# Reshaping a nanobody's interface with a THUMP domain

The starting design is a 118-residue nanobody set against the THUMP domain of a probable tRNA sulfurtransferase from Streptococcus agalactiae serotype V. All structures and binding effects here are predictions, and experiments might show something different.

Target sequence: HEVAESLKEIFGIQAFSPSFKVEKNVDTLVKAVQEIMTSVYKDGMTFKITAKRSDHSFELDSRALNHTLGDAVFSVLPNIKAQMKQPDINLKVEIRDEAAYISYED

Starting nanobody: EVQLVESGGGLVQPGGSLTLSCAASGFTSLPKFMAWYRQAPGKKRELVAGVLLKGLAAYMDSVKGRFTISRDNAKNSVYLQMNSLRAEDTAVYYCAANENMRSGNPYWGQGTLVTVSS

The predicted pose of the binder on its target:
């Protein structure tokens, strides 16, 4: 185990899971999600959008966000497949009072 | 052959500023993700900031508001503006570039040392 962990660190296999801060508007969220997904996608991967709001005054609720952002992903990655259990890319979108935050889990 | 060449490291007092630069060459297309990592003695290499082709940037919490990453796609270069430097920012800083964020083998530069000391 220790050798395997050291090799991961040496080869830079550790996933970078940045949190991207974006303005709270739908068009900006769509563009950011599209750029992030095209930058992480490899052929054959599956995805899920997980949206939540701590700012409940945002124009779209979590269900509408999931639908809108999912459609945006399909528009730039037409061969990608959605998968709700154990997706390859779980894209997390959080709408807060000050901004929106987008990150992904490996 | 892909090369990443960092510059701009040095010795600076707490509260000071430095700009790190990294020039990339040898890529057939612009890397979708460029980033700065750092490694302090006895610690694991950690991501400091990353930037996508169109400028969407992410930062580790401890540097938000103090550091700014940017890229110049015409020069295939990435920059890290470091302000309000603290002793805990002392590390070797490494430039990294990937075709995408999930690649298992980023290209690495050789690093540039930043020392923040009184």
């Amino acid at each position: 185990h220790e050798v395997a962990e050291s090799l991961k660190e040496i080869f830079g296999i550790q996933a970078f899971s940045p949190s991207f801060k974006v303005e709270k508007n739908v068009d900006t969220l769509v563009k950011a999600v599209q750029e992030i997904m095209t930058s992480v996608y490899k052929d054959g991967m599956t995805f899920k959008i997980t949206a939540k709001r701590s700012d409940h005054s945002f124009e779209l609720d979590s269900r509408a966000l999931n639908h809108t952002l999912g459609d945006a992903v399909f528009s730039v990655l037409p061969n990608i497949k959605a998968q709700m259990k154990q997706p390859d890319i779980n894209l997390k979108v959080e709408i807060r009072d000050e901004a929106a935050y987008i990150s992904y889990e490996d | 052959e892909v090369q990443l060449v960092e510059s701009g490291g040095g010795l600076v007092q707490p509260g000071g500023s430095l700009t790190l630069s990294c020039a990339a060459s040898g890529f057939t297309s612009l890397p979708k993700f460029m980033a700065w990592y750092r490694q302090a003695p006895g610690k694991k290499r950690e991501l400091v900031a990353g930037v996508l082709l169109k400028g969407l940037a992410a930062y580790m919490d401890s540097v938000k508001g103090r550091f700014t990453i940017s890229r110049d796609n015409a020069k295939n270069s990435v920059y890290l503006q470091m302000n309000s430097l603290r002793a805990e920012d002392t590390a070797v800083y490494y430039c990294a570039a990937n075709e995408n964020m999930r690649s298992g083998n980023p290209y690495w530069g050789q690093g540039t040392l930043v020392t923040v000391s009184s």

Residues are numbered sequentially along each chain, without an antibody numbering scheme.

The binder sits on the target mainly through its CDR2 and CDR3 loops. In CDR2, L52 and L56 lie against target F20, on a strand, and I36, on a helix. The backbones of binder L53 and K54 hydrogen-bond to target E35, while binder A58 rests on target P18 and F20.

In CDR3, M101 touches target P18, F20, V40 and Y104, and R102 forms a salt bridge with target D106. From CDR1, K32 hydrogen-bonds to the backbone of target T38.

## Step 1: Positions 58 and 103

Changing A to Y at position 58 and S to W at position 103 is predicted to be damaging. Binder A58 sits against target P18 and F20, while S103 only grazes target K42. With both enlarged, the binder cannot be placed reliably. Crowding is plausible, but neither mutation can be singled out, and the starting design stays.

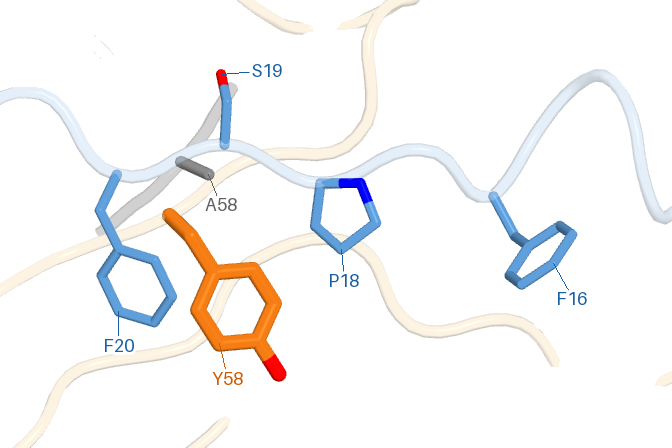
A to Y at position 58, with the old side chain gray, the new one orange, and target F16, P18, S19 and F20 blue. Only one of the repeated predictions is pictured each time, with dashes for its possible hydrogen bonds; only those that persist from model to model count as bonds in the text.

## Step 2: Positions 58 and 102

Together, A to T at position 58 and R to A at position 102 are predicted to be highly advantageous. T58 keeps the contacts with target P18 and F20 and adds a hydrogen bond to the S19 backbone, something alanine's side chain cannot do.

A102 retains only target V40, giving up M45, Y104, the bond to the D88 backbone and the D106 salt bridge. Binder M101 also leaves target P18. The new hydroxyl may outweigh these losses, or the flexible arginine may have been costly to hold in place. Both mutations carry forward.

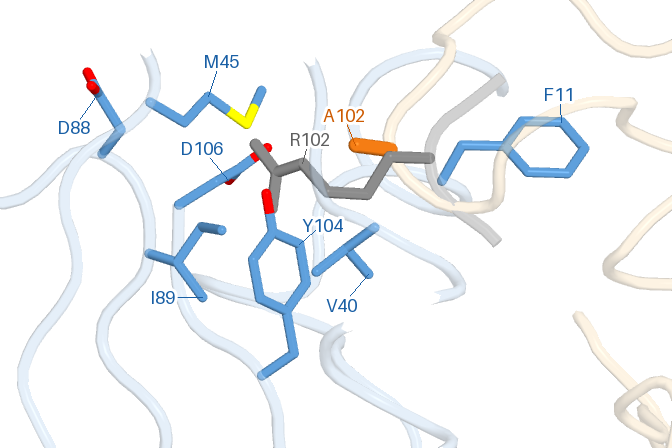
R to A at position 102, with target residues including V40, M45, D88, Y104 and D106.

## Step 3: Positions 52 and 55

Next come L to Y at position 52 and G to A at position 55, a pair predicted to be severely damaging. In the best design so far, L52 nestles against target F20, E35 and I36, and G55 just brushes E35. The variant has no dependable placement. Tyrosine may be too bulky, or the loop may need glycine's backbone freedom.

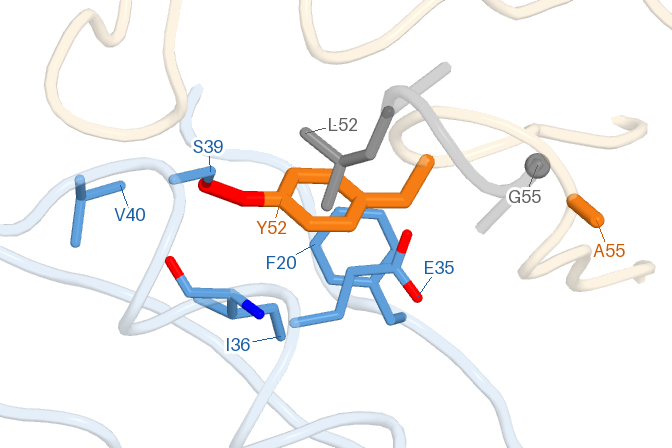
L to Y at position 52 and G to A at position 55, near target F20, E35 and I36.

## Step 4: Position 58

On its own, T to Q at position 58 is predicted to be very damaging. Glutamine still touches target P18, S19 and F20, but loses the hydrogen bond to the S19 backbone. The binder shifts: its Y59 and K64 now bond to S19, while its N100 loses a bond to the target S39 backbone. A short polar side chain seems to fit where a longer one does not, and T58 stays.

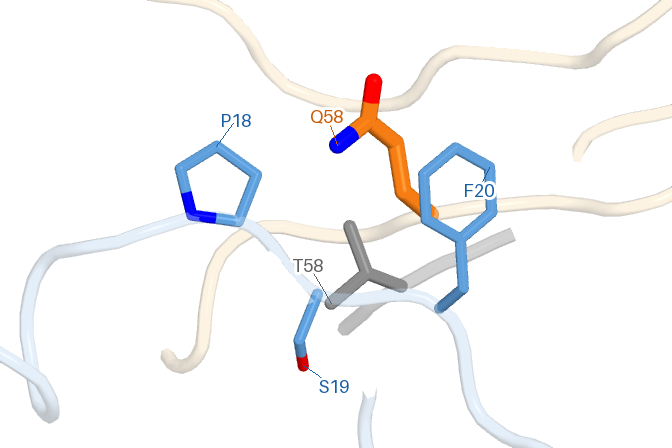
T to Q at position 58, beside target P18, S19 and F20.

## Step 5: Positions 52 and 96

Pairing L to V at position 52 with A to P at position 96 is predicted to be strongly damaging. No clear binding arrangement emerges. Valine may fall short of leucine's contacts with target F20, E35 and I36. A96 has no stable target contact, but proline there could distort the base of CDR3.

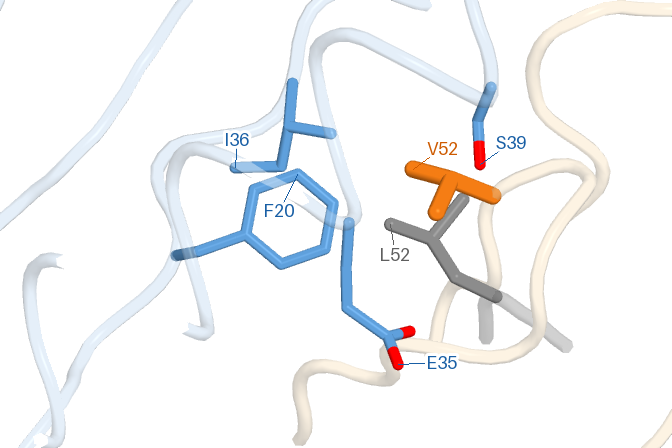
L to V at position 52, with target F20, E35, I36 and S39.

## Step 6: Positions 52 and 56

The combination of L to H at position 52 and L to Y at position 56 is predicted to be tolerated, with little net change. H52 keeps target F20 and E35, loses I36 and hydrogen-bonds to S39. Y56 preserves leucine's contacts with target F20, A32 and I36 and bonds to E35.

The binder shifts, gaining a backbone bond from A57 to target K21 but losing those from K32 to target T38 and from K54 to target E35. The trades appear to cancel, and both leucines stay.

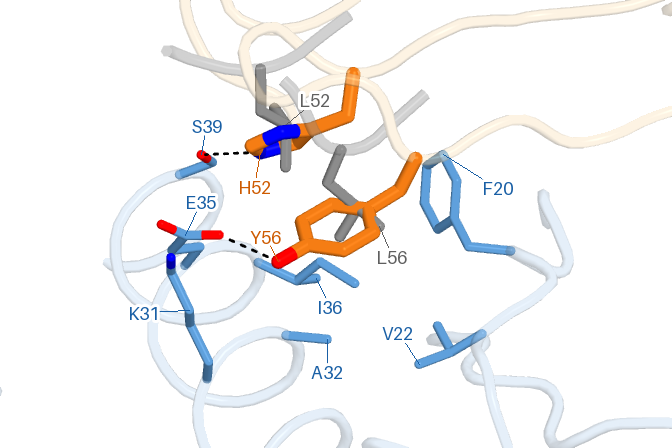
L to H at position 52 and L to Y at position 56, among target F20, A32, E35, I36 and S39.

## Step 7: Positions 53 and 58

Swapping L to N at position 53 and T to Y at position 58 is predicted to be severely damaging. The binder's placement becomes uncertain. L53 bonds to target E35 through its backbone, which asparagine could in principle also do. The likelier problem is a large ring where T58 meets target P18, S19 and F20, echoing step 1, though neither step isolates it.

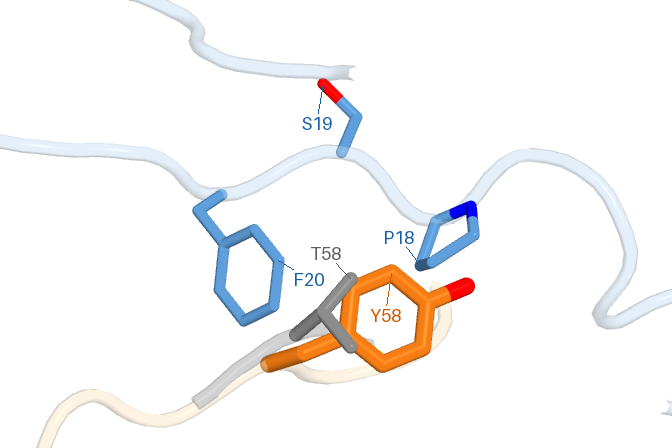
T to Y at position 58, next to target P18, S19 and F20.

## Step 8: Position 56

A single mutation, L to D at position 56, is predicted to be highly damaging. Leucine covers a nonpolar patch formed by target F20, A32 and I36, and with aspartate no reliable complex appears. Burying a carboxylate there would probably strip away its water without offering a polar partner in return, and target E35 may repel it.

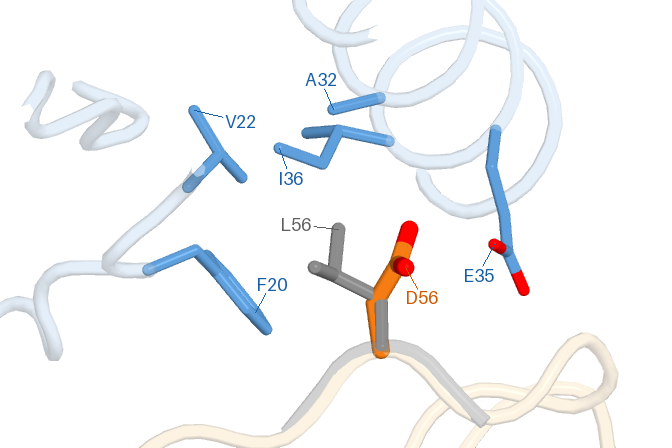
L to D at position 56, with the variant laid onto the earlier design's pose near target F20, A32, E35 and I36.

## Step 9: Positions 54 and 56

Introducing K to Y at position 54 along with L to Y at position 56 is predicted to be very damaging. K54 lies against target E35 and L56 against the adjoining nonpolar patch, but the variant's contacts are too uncertain to read. Since Y56 is tolerated in step 6, either Y54 is the likely trouble or Y56 depends on having H52 beside it.

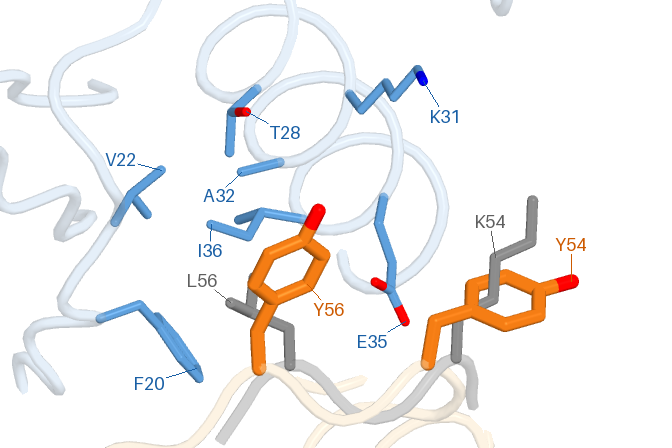
K to Y at position 54 and L to Y at position 56, with target F20, A32, E35 and I36.

## Step 10: Position 98

Mutating N to F at position 98 is predicted to be tolerated, leaving binding about level. Neither side chain holds a lasting contact with the target. Binder F33 picks up target F20, without evident benefit, and the mutation is not kept.

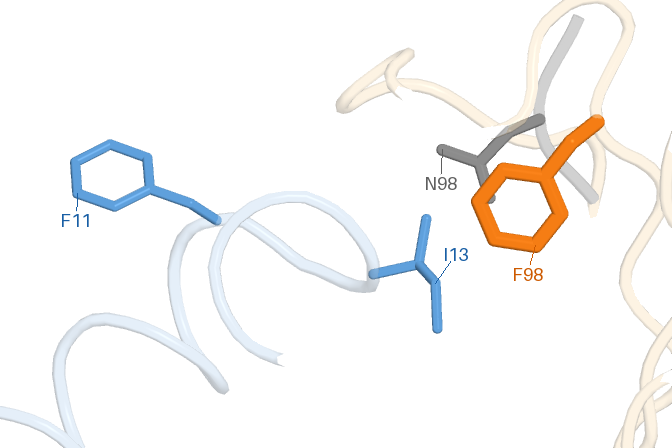
N to F at position 98, with target F11 and I13.

## Step 11: Position 96

The change from A to V at position 96 is predicted to be damaging. Neither residue engages the target consistently, so the contacts do not explain the result. A branched side chain might disturb the way CDR3 leaves the framework. A96 stays.

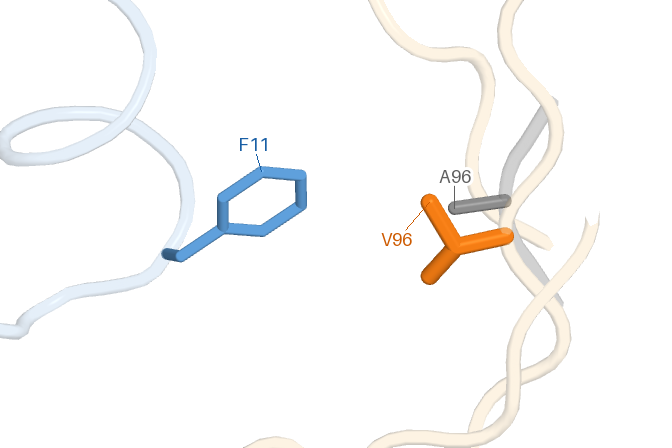
A to V at position 96, with target F11.

## Step 12: Positions 102 and 104

Combining A to N at position 102 with G to K at position 104 is predicted to be advantageous. Where alanine touches only target V40, asparagine also hydrogen-bonds to that residue's backbone and reaches target Y104. Binder N100 trades its contact with target V40 for one with S39.

Binder position 104 has no persistent contact before or after. That points to N102 as the likelier contributor, although an indirect effect of the lysine remains possible. Both join the best design so far.

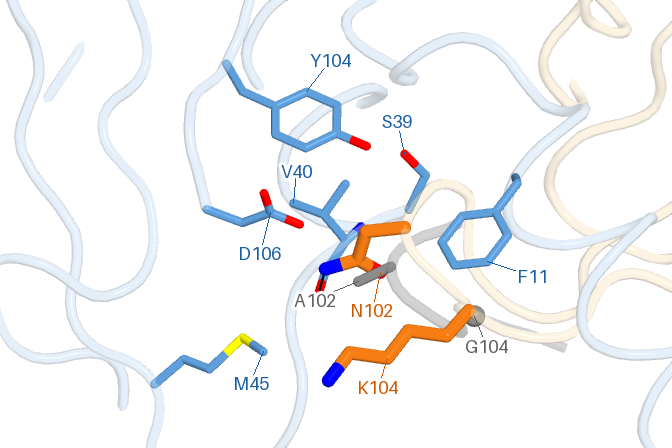
A to N at position 102 and G to K at position 104, with target residues including S39, V40 and Y104.

## Step 13: Positions 52 and 58

Taken together, L to N at position 52 and T to W at position 58 are predicted to be strongly damaging. The binder finds no well-defined seat. Asparagine offers less nonpolar surface to target F20 and I36, while tryptophan replaces the small side chain that bonds to target S19. Either could be responsible.

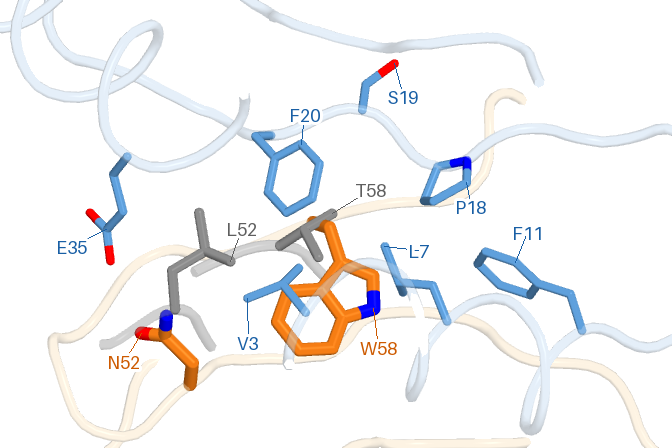
L to N at position 52 and T to W at position 58, with target P18, S19, F20 and E35.

## Step 14: Position 103

Changing S to D at position 103 is predicted to be advantageous. Serine makes no regular contact, whereas aspartate forms a salt bridge with target K42. With no other mutation involved, charge pairing is the natural explanation. Unlike the aspartate in step 8, this one has a positive partner and displaces no nonpolar contact. D103 carries forward.

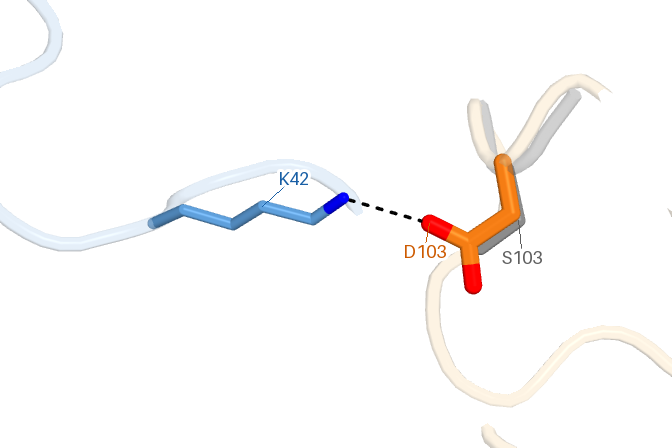
S to D at position 103, beside target K42.

## Step 15: Positions 52 and 56

The pair L to S at position 52 and L to F at position 56 is predicted to be severely damaging. S52 hydrogen-bonds to target E35 but abandons F20 and I36. F56 keeps target F20 and A32 and reaches V22, T28 and K31, yet also loses I36.

As the binder shifts, its K32 and N100 lose their bonds to the backbones of target T38 and Y41. The new contacts apparently cannot make up for losing these bonds and the hold on I36.

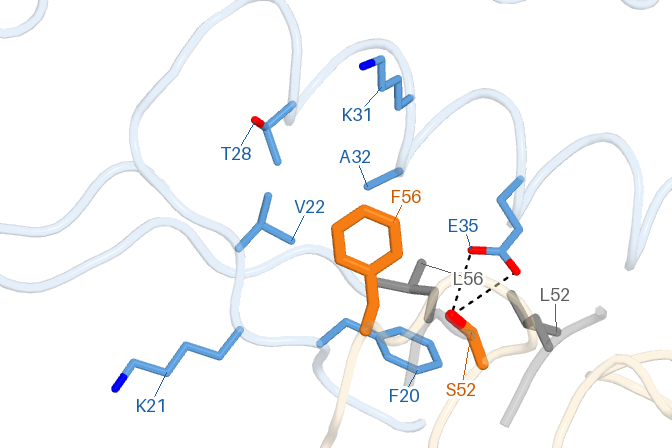
L to S at position 52 and L to F at position 56, among target F20, V22, T28, K31, A32 and E35.

## Step 16: Positions 54 and 58

With K to E at position 54 and T to S at position 58, the change is predicted to be tolerated and essentially neutral. E54 keeps the backbone bond to target E35, which may explain why reversing the charge is accepted. S58 preserves the bond to target S19 and the F20 contact but lets go of P18, which binder F33 and L47 now touch. This supports a role for a small hydroxyl-bearing residue at 58. Neither mutation is kept.

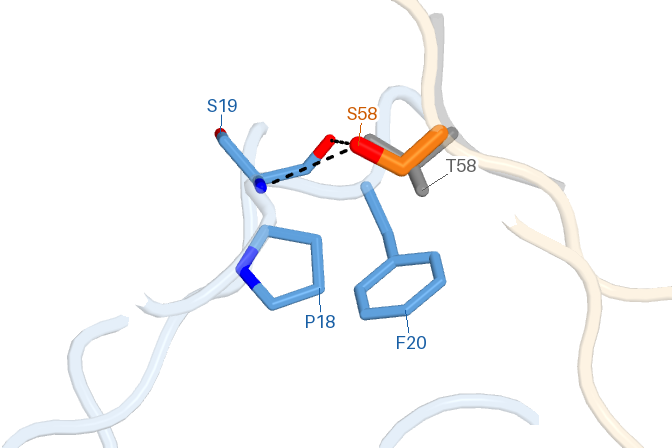
T to S at position 58, with target P18, S19 and F20.

## Step 17: Positions 101 and 102

Changing M to L at position 101 and N to V at position 102 is predicted to be tolerated, with no clear gain. L101 loses target F16 and F20, but keeps V40, Y104 and the backbone bond to S39, and its backbone now bonds to Y104. V102 gives up the bond to target V40 while touching V40, Y104 and D106. A new salt bridge from binder K104 to target D106 may help balance the losses. M101 and N102 remain.

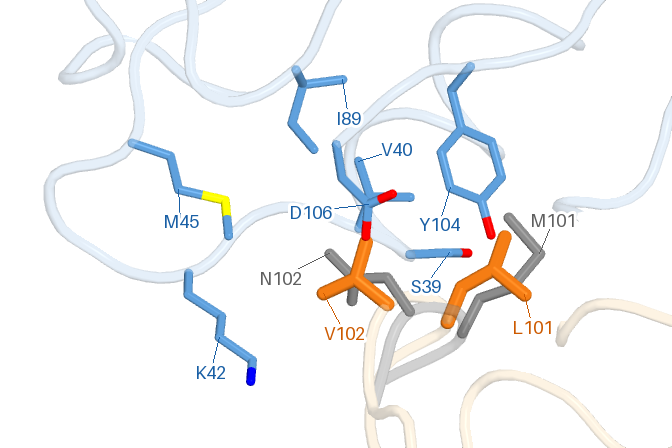
M to L at position 101 and N to V at position 102, near target S39, V40, Y104 and D106.

## Step 18: Positions 33 and 101

Mutating F to Y at position 33 and M to D at position 101 is predicted to be highly damaging. Y33 keeps target F16 and adds P18. D101, however, loses methionine's contacts with target F16, F20, S39, V40 and Y104, including the backbone bond, and merely skims K42 and M45. The binder moves, and its K32 releases target T38 and S39. A charge facing this largely nonpolar surface is the probable cause, though it is not tested alone.

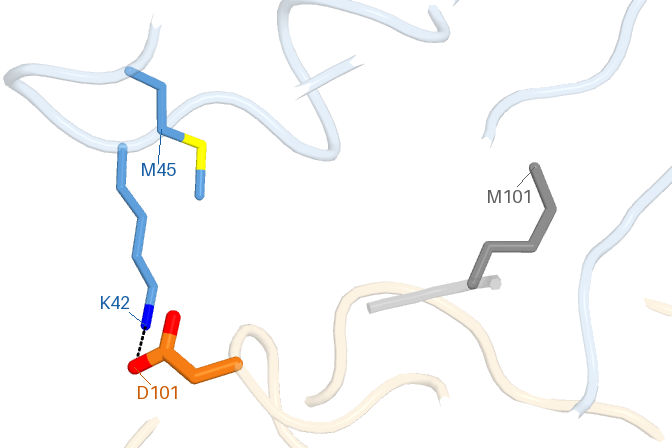
M to D at position 101, with the old binder laid onto the new pose beside target K42 and M45.

## Step 19: Positions 56 and 59

Making L to V at position 56 and Y to F at position 59 is predicted to be very damaging. V56 touches target F20, A32 and E35 but no longer I36, while binder Y37 gains target F16. Position 59 has no stable target contact in either form. Valine's shorter reach may be the problem, although losing the tyrosine hydroxyl could matter within the binder.

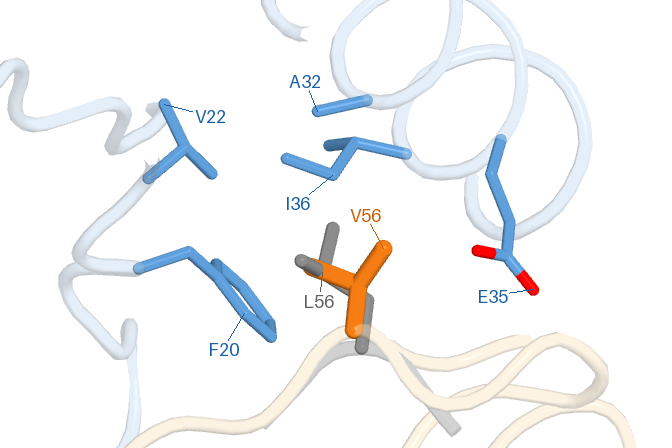
L to V at position 56, with target F20, A32, E35 and I36.

## What this target wants from a binder

The best design overall comes from step 14 and is predicted to bind far better than the start. It carries A to T at position 58, R to N at position 102, S to D at position 103 and G to K at position 104.

Final sequence: EVQLVESGGGLVQPGGSLTLSCAASGFTSLPKFMAWYRQAPGKKRELVAGVLLKGLATYMDSVKGRFTISRDNAKNSVYLQMNSLRAEDTAVYYCAANENMNDKNPYWGQGTLVTVSS

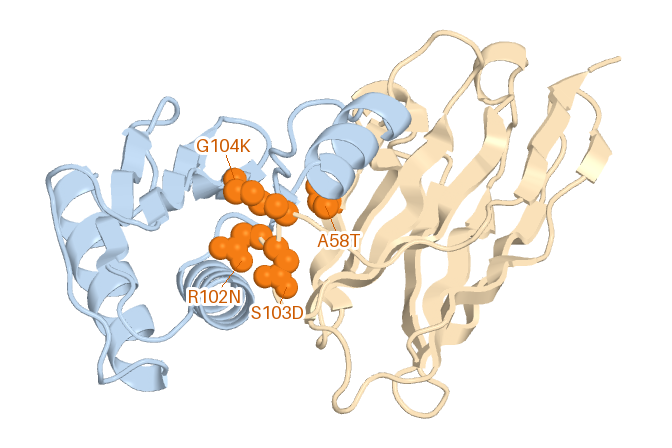
The whole final complex, with the target pale blue, the binder pale orange and side chains that differ from the start as orange spheres.

In CDR2, the predictions favor leucines at 52 and 56 covering target F20 and I36, with histidine and tyrosine tolerated there as a pair. Positions 53 and 54 hold target E35 through their backbones. Position 58 suits a small residue with a hydroxyl for the target S19 backbone.

In CDR3, they favor methionine or leucine at 101 against target V40 and Y104, a compact residue such as asparagine or valine at 102, and aspartate at 103 opposite target K42. Around these, binder K32 and N100 bond to the target's backbone, while F33 and several framework residues meet the target between G12 and F16.

The predictions argue most directly against aspartate at 56, glutamine at 58 and valine at 96. Paired mutations also caution against aromatic rings at 58, aspartate at 101, and shortening either leucine at 52 or 56. Overall, they favor keeping the nonpolar patches covered and adding polar groups where the target offers a partner within easy reach.